The target is a universal stress protein from Archaea.

Target sequence: MSKRILVGVDDSEQAAAALSFATDEWPDAELVLLAVVDPAGGGFAARRGVSTGTEERYERERTEAESRLAETADSLEFDGIVETATTVGKPAAGIVEYAGDDGVDHIVVGSHGRRGISRVLLGSVAEAVVRNAPVPVTVVR

Starting binder: SKPTLEDAKRILEEKGIEFDVDYEEGLLMAFLSDRLIVIFKIDENGFVDGDRESVLFLPKYPQ

The two are predicted to dock like this:
Amino acid sequence: MSKRILVGVDDSEQAAAALSFATDEWPDAELVLLAVVDPAGGGFAARRGVSTGTEERYERERTEAESRLAETADSLEFDGIVETATTVGKPAAGIVEYAGDDGVDHIVVGSHGRRGISRVLLGSVAEAVVRNAPVPVTVVR
Amino acid sequence: SKPTLEDAKRILEEKGIEFDVDYEEGLLMAFLSDRLIVIFKIDENGFVDGDRESVLFLPKYPQ
């Protein structure tokens, strides 16, 4: 019975490592590559000095994220099923919410490892995912 | 079915996987390698979130 694995994807090397790990460890799985579009993370409106509709900015950023995910999925050497998804919100909250709603079996995230739980050094996103996830989490450093 | 924390610890010991338990955060942390950590939550009743297969299928990595 195949597993359904949620992989958080952004531009980081750690996210690329997380994806590589997932493909190696669950070669027959269904992978969901999730990008979370953070409304607070964009500088586009501030840079232009224009009050742009929040919905229009999100749609552009979502479309860009979807394009990057499609390219990532197309380049992936993986024999299982690969799905892509985008959502809007804070990175950790978006990952956790999607995992609960979609019924995934496992979450894989990358981490820069600056803060920790016990003796484990995790990045802020990874730590928040670990604390709130409804399923087991693999952190790739 | 969910394993108890004690069942999960026994399974990890049998597999030779280093682990730690954070009782304050309710976490079981399996250290598959220097770069790979699998983390399970421990619920209020002492069960490890995930199913028994999640712990059973963890791979053993060399150092």

All structures and binding effects described here are predictions, not measurements.

Step 1. What does G50M+S54Q, in a binder loop and the second helix, do to the starting design?

Result: The variant ranks far worse, and the start remains the running best. Binder Gly50 and Ser54 only graze target Pro136 and Lys3, respectively, yet after the swaps the binder cannot be placed reliably. The loop may need glycine's small size or flexibility, but neither swap is tested alone.

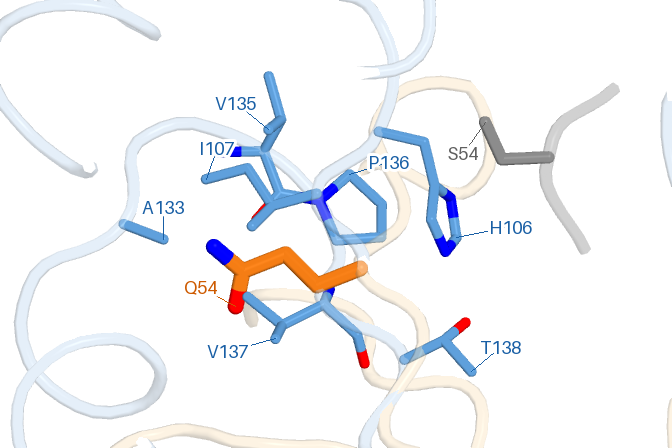
S54Q, overlaid on the earlier pose near target His106, Pro136 and Thr138, with the old side chain gray, the new one orange and target residues blue. Each close-up shows one of several predicted models, with close polar atoms joined by dashes; only those that persist from model to model count as bonds in the text.

Step 2. How does D22E, in the binder's first strand, fare?

Result: Predicted binding is about the same, and the swap is not kept. Binder Asp22 rests against target Ser118 and hydrogen-bonds to it, whereas the longer glutamate finds no lasting partner. That contact appears dispensable.

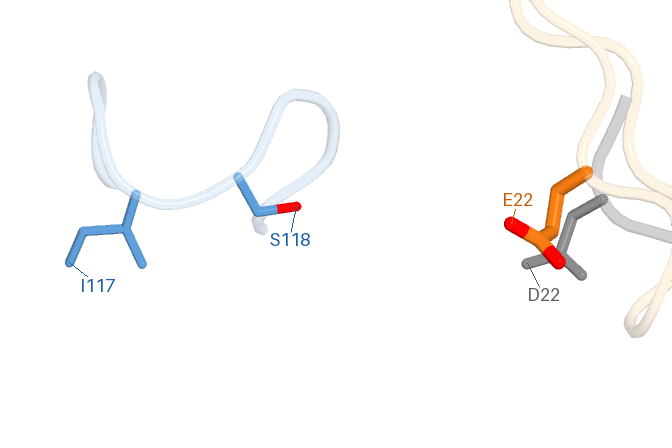
D22E beside target Ile117 and Ser118.

Step 3. What follows from E25D+K41L, in a binder loop and the third strand?

Result: A large predicted loss rules the pair out. Binder Glu25 touches target Ile117 and forms a salt bridge with Arg131, while binder Lys41 hydrogen-bonds to that arginine's backbone. Aspartate has less reach, and leucine's side chain cannot donate a hydrogen bond. Either could explain why no dependable binding position emerges.

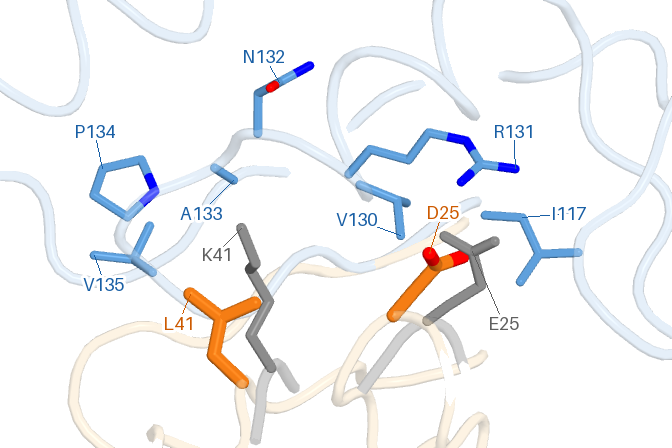
E25D+K41L, overlaid on the earlier pose near target Ile117, Arg131 and Ala133.

Step 4. What about reversing the charge at binder position 41 with K41E alone?

Result: It ranks far worse and is dropped. The modelled complex becomes too uncertain to show new contacts. Lysine's amine can donate a hydrogen bond to the backbone of target Arg131, near a helix end, where exposed carbonyl oxygens would probably repel glutamate.

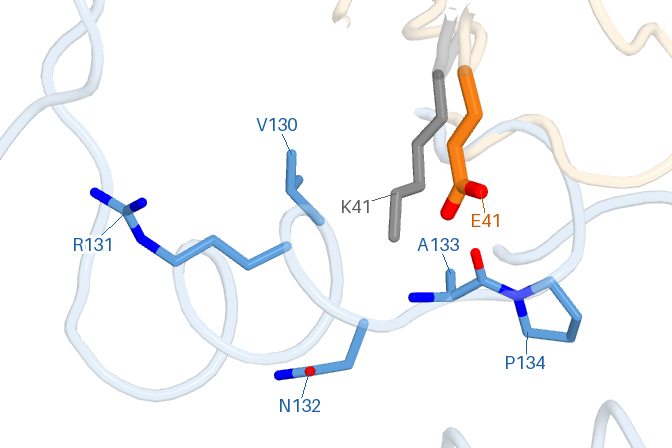
K41E, overlaid on the earlier pose beside target Val130 through Pro134.

Step 5. How does L36I, in the binder's third strand, compare?

Result: Predicted binding is far stronger, making this the running best. Both side chains nestle against target Phe21 and Val140, and binder Ile39 now also reaches target Leu122. Isoleucine favors strand geometry more than leucine does, so it may steady the binder strand that pairs with the target's own.

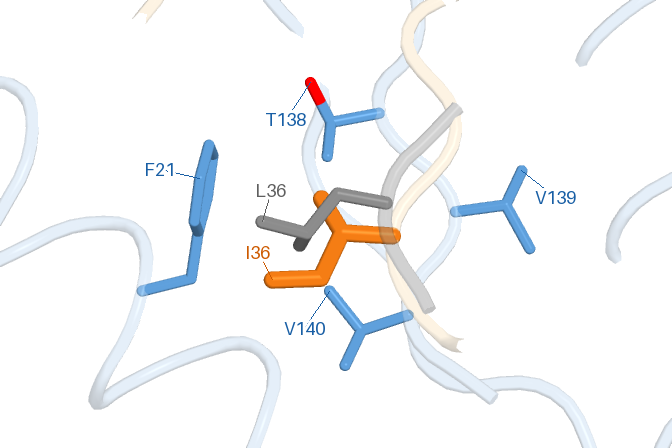
L36I beside target Phe21 and Val140.

Step 6. What happens with D49N+F57S, in a binder loop and the second helix?

Result: The pair outperforms the running best in silico and is carried forward. Where binder Asp49 only skims the target, Asn49 hydrogen-bonds to the backbone of target Val135 and lies against Val135 and Pro136. Binder Ser57 gives up phenylalanine's faint touch on target Glu25. The amide's ability to donate a hydrogen bond is a plausible cause, though the swaps are not separated.

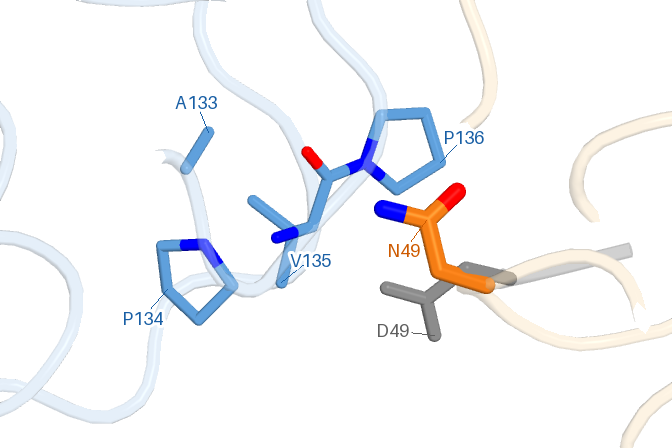
D49N beside target Pro134, Val135 and Pro136.

Step 7. Where does E25T+L32F, in a binder loop and the second strand, rank?

Result: It ranks worse and is set aside. Binder Thr25 cannot keep the salt bridge to target Arg131, and the bulkier Phe32 loses leucine's contact with target Phe21. Nearby packing on target Ile117 and Ser118 also lapses. Either swap could be responsible.

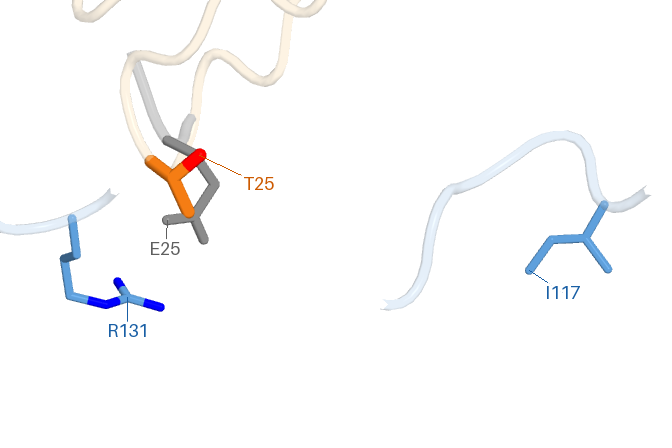
E25T beside target Ile117 and Arg131.

Step 8. What is the effect of I37V, in the binder's third strand?

Result: The ranking hardly moves, so Ile37 stays. Both residues hydrogen-bond to target Val139 backbone to backbone, which probably explains why removing a methyl group matters little. Binder Asn49 loses its bond to target Val135 without evident cost.

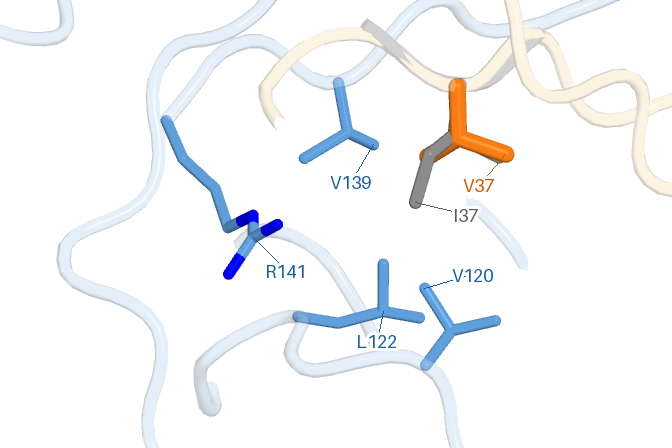
I37V among target Val120, Leu122, Val139 and Arg141.

Step 9. What comes of E24R+V38T, in a binder loop and the third strand?

Result: This is a predicted gain, and both swaps join the running best. Binder Thr38 keeps valine's branched shape but adds a hydroxyl, turning simple packing against target Thr138 into a hydrogen bond. Binder position 24 has no stable target contact before or after, and binder Glu25 slips off target Ile117. The new bond may account for the gain, although the charge reversal could contribute.

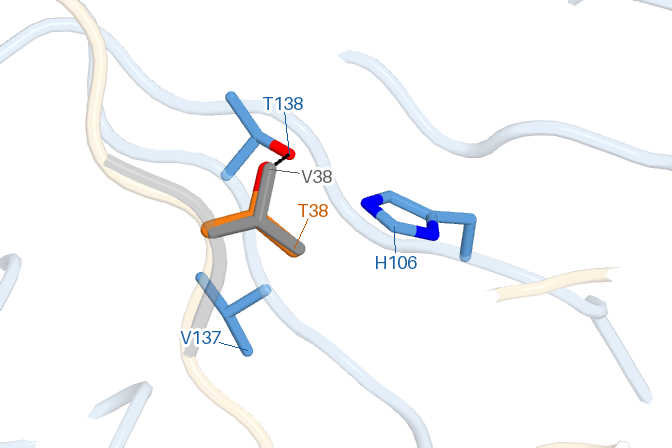
V38T beside target His106, Val137 and Thr138.

Step 10. How does the design respond to P59K, in the loop near the binder's C-terminus?

Result: It ranks better, and the swap is kept. Binder Pro59 leans on target Glu25, while Lys59 only brushes target Asp24 and Glu25. However, binder Tyr61 regains a hydrogen bond to target Glu25 seen in the starting design. A freer backbone, or a positive charge near these acids, may help.

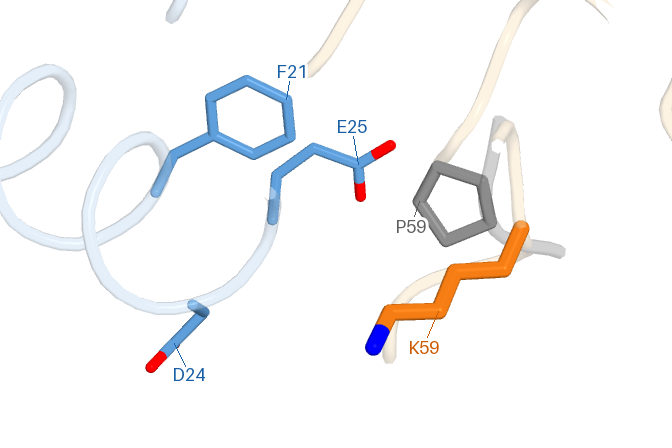
P59K near target Phe21, Asp24 and Glu25.

Step 11. What does D22Y+I36Y do in the binder's first and third strands?

Result: The pair ranks about level with the running best and is not adopted. Binder Tyr22 gains packing on target Val120, and Tyr36, another strand-friendly residue, still covers target Phe21 and Val140. Further contacts form with target Arg119, Arg141 and Asp24, but the salt bridge to target Arg131 disappears, so gains and losses may cancel.

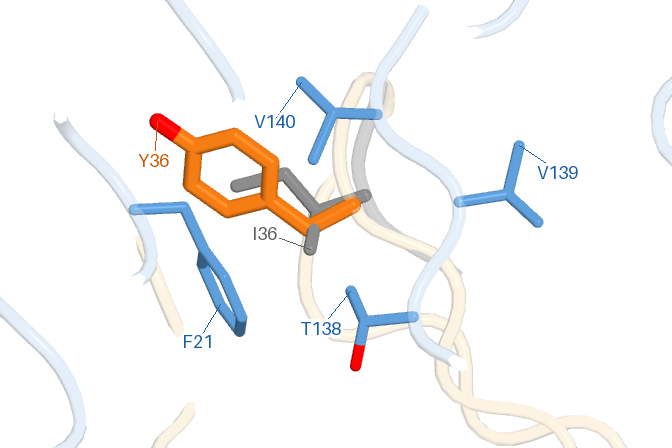
I36Y beside target Phe21 and Val140.

Step 12. How does L27I, in the binder's second strand, perform?

Result: Predicted binding is essentially unchanged, and Leu27 remains. Leucine sits against target Val130, whereas isoleucine merely grazes target Ile117, suggesting that this bit of packing contributes little.

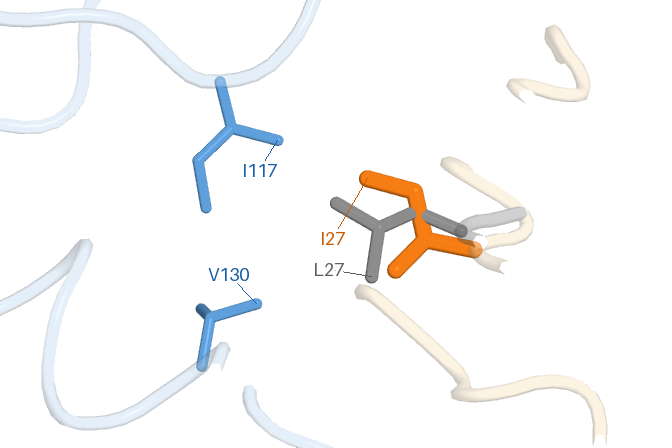
L27I near target Ile117 and Val130.

Step 13. What happens when K41P puts proline in the binder's third strand?

Result: Predicted binding is weaker, so Lys41 stays. Its hydrogen bonds to the backbone of target Arg131 and Ala133 give way to proline packing on target Val135, and binder Asn49 loses its hold on target Val135 and Pro136. Like leucine and glutamate, proline lacks a side-chain donor, a likely common thread.

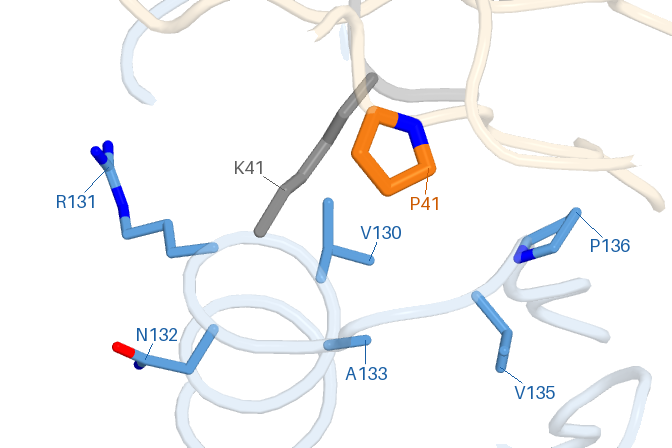
K41P near target Arg131, Ala133, Val135 and Pro136.

Step 14. What about L27R, which puts a charge in the binder's second strand?

Result: It ranks about the same, and the running best stands. Binder Arg27 preserves leucine's contact with target Val130 and adds a salt bridge to Glu127. It also lies near the positive target Arg131, where repulsion may offset this bridge and the new contacts elsewhere with target Arg119 and Lys3.

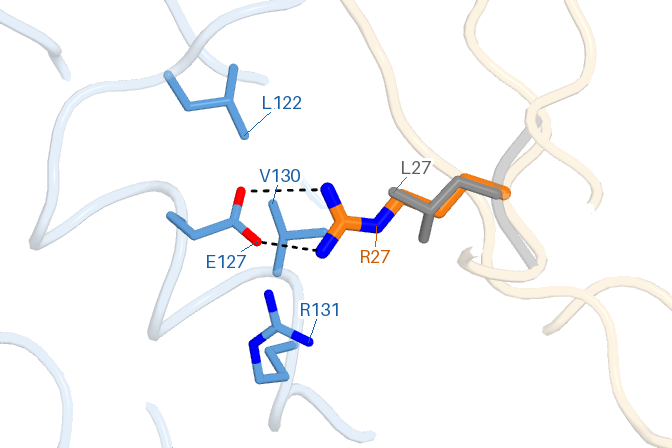
L27R among target Glu127, Val130 and Arg131.

Step 15. How does E25Q+S57R, in a binder loop and the second helix, turn out?

Result: There is no clear predicted change, and neither swap is kept. Binder Gln25 forfeits the salt bridge to target Arg131, while Arg57 hydrogen-bonds to the backbone of target Glu25, a residue that serine hardly reaches. Binder Glu18 and Phe31 also engage target Arg119. The lost bridge is apparently either minor or compensated.

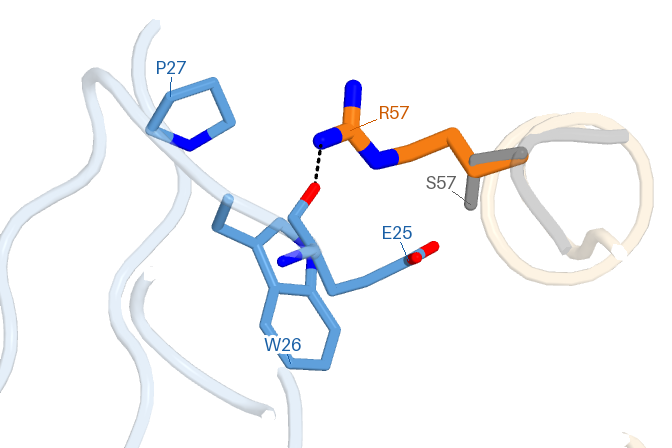
S57R beside target Glu25, Trp26 and Pro27.

Step 16. Where does D20P+I37V, in the binder's first and third strands, land?

Result: It roughly ties with the running best, which is retained. Binder Pro20 loses aspartate's salt bridge to target Arg119, while Val37 maintains the backbone bond to target Val139. This salt bridge, too, seems nonessential.

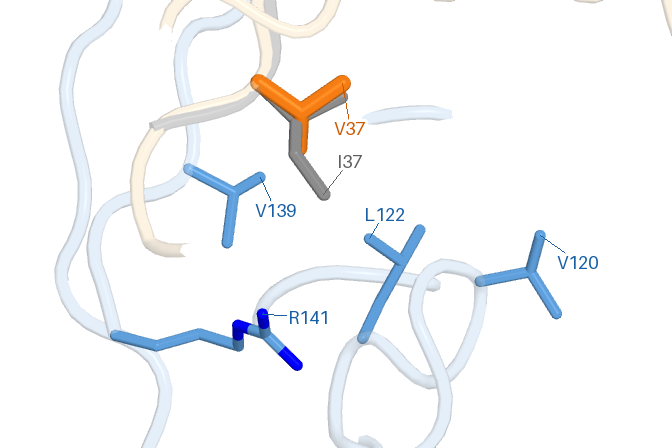
I37V near target Val120, Leu122, Val139 and Arg141.

Step 17. What does L27F+L32D do in the binder's second strand?

Result: It underperforms in silico by a wide margin and is discarded. Binder Phe27 still meets target Val130 and adds Arg131, but Asp32 nearly loses leucine's contact with target Phe21. Since position 27 tolerates other swaps, placing a charge beside that aromatic ring is the likelier cause, though it is not isolated.

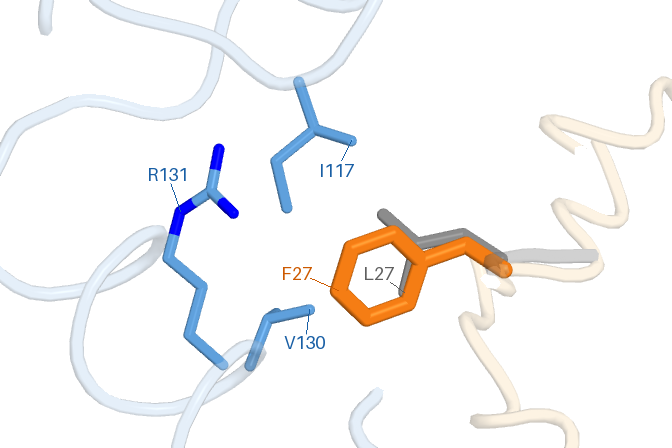
L27F near target Ile117, Val130 and Arg131.

Step 18. How does V21M+Y61F, in the binder's first strand and C-terminal loop, fare?

Result: The pair ranks worse and is not kept. Binder position 21 has no lasting target contact with either residue. Binder Phe61 still rests on target Phe21 but lacks the hydroxyl that bonds to target Glu25. That loss may outweigh new packing between binder Ile37 and target Val120, although methionine could also disturb the binder's fold.

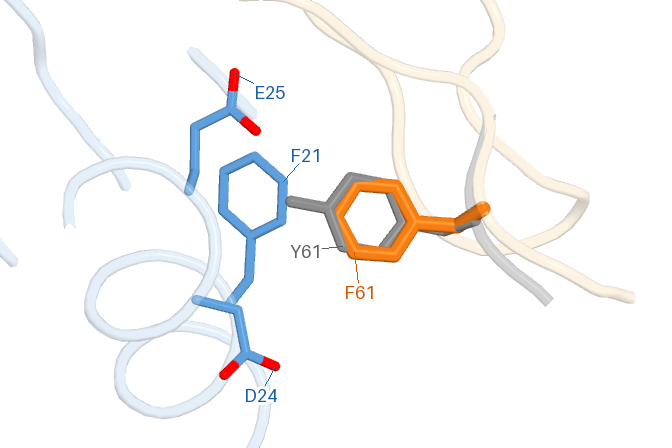
Y61F beside target Phe21, Asp24 and Glu25.

The overall best design carries E24R+L36I+V38T+D49N+F57S+P59K and ranks far better than the start, with a confidently predicted interface.

Final binder: SKPTLEDAKRILEEKGIEFDVDYREGLLMAFLSDRIITIFKIDENGFVNGDRESVLSLKKYPQ

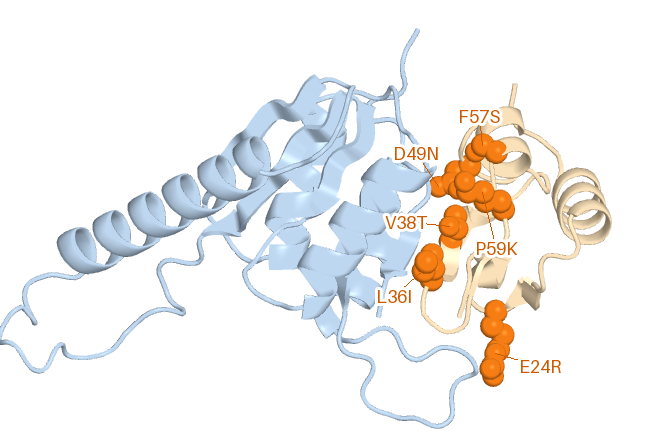
The whole final complex, with the target pale blue, the binder pale orange and side chains that differ from the start as orange spheres.

For this target, the predictions favor a binder whose Arg35, Ile37 and Ile39 pair backbone to backbone with target Arg141, Val139 and Val137. Along that stretch, binder position 36 suits a strand-friendly, largely hydrophobic side chain against target Phe21 and Val140, with isoleucine well ahead of leucine. Position 41 favors lysine, donating hydrogen bonds to the backbone of target Arg131 and Ala133. Near the target's acidic Asp24 and Glu25, binder position 59 does better with lysine than with proline.

On the less direct evidence of paired swaps, the predictions also favor hydrogen bonds from binder Thr38, Asn49 and Tyr61 to target Thr138, Val135 and Glu25, respectively, and binder Leu32 against target Phe21. Binder positions 20, 22, 27 and 37 tolerate the swaps tried, and an extra salt bridge does not guarantee a better rank. The clearest thing to avoid is losing the donor at binder position 41. Replacing Leu32 with an acidic or bulkier residue, removing the Tyr61 hydroxyl, or enlarging Gly50 and Ser54 together also looks risky for the binder.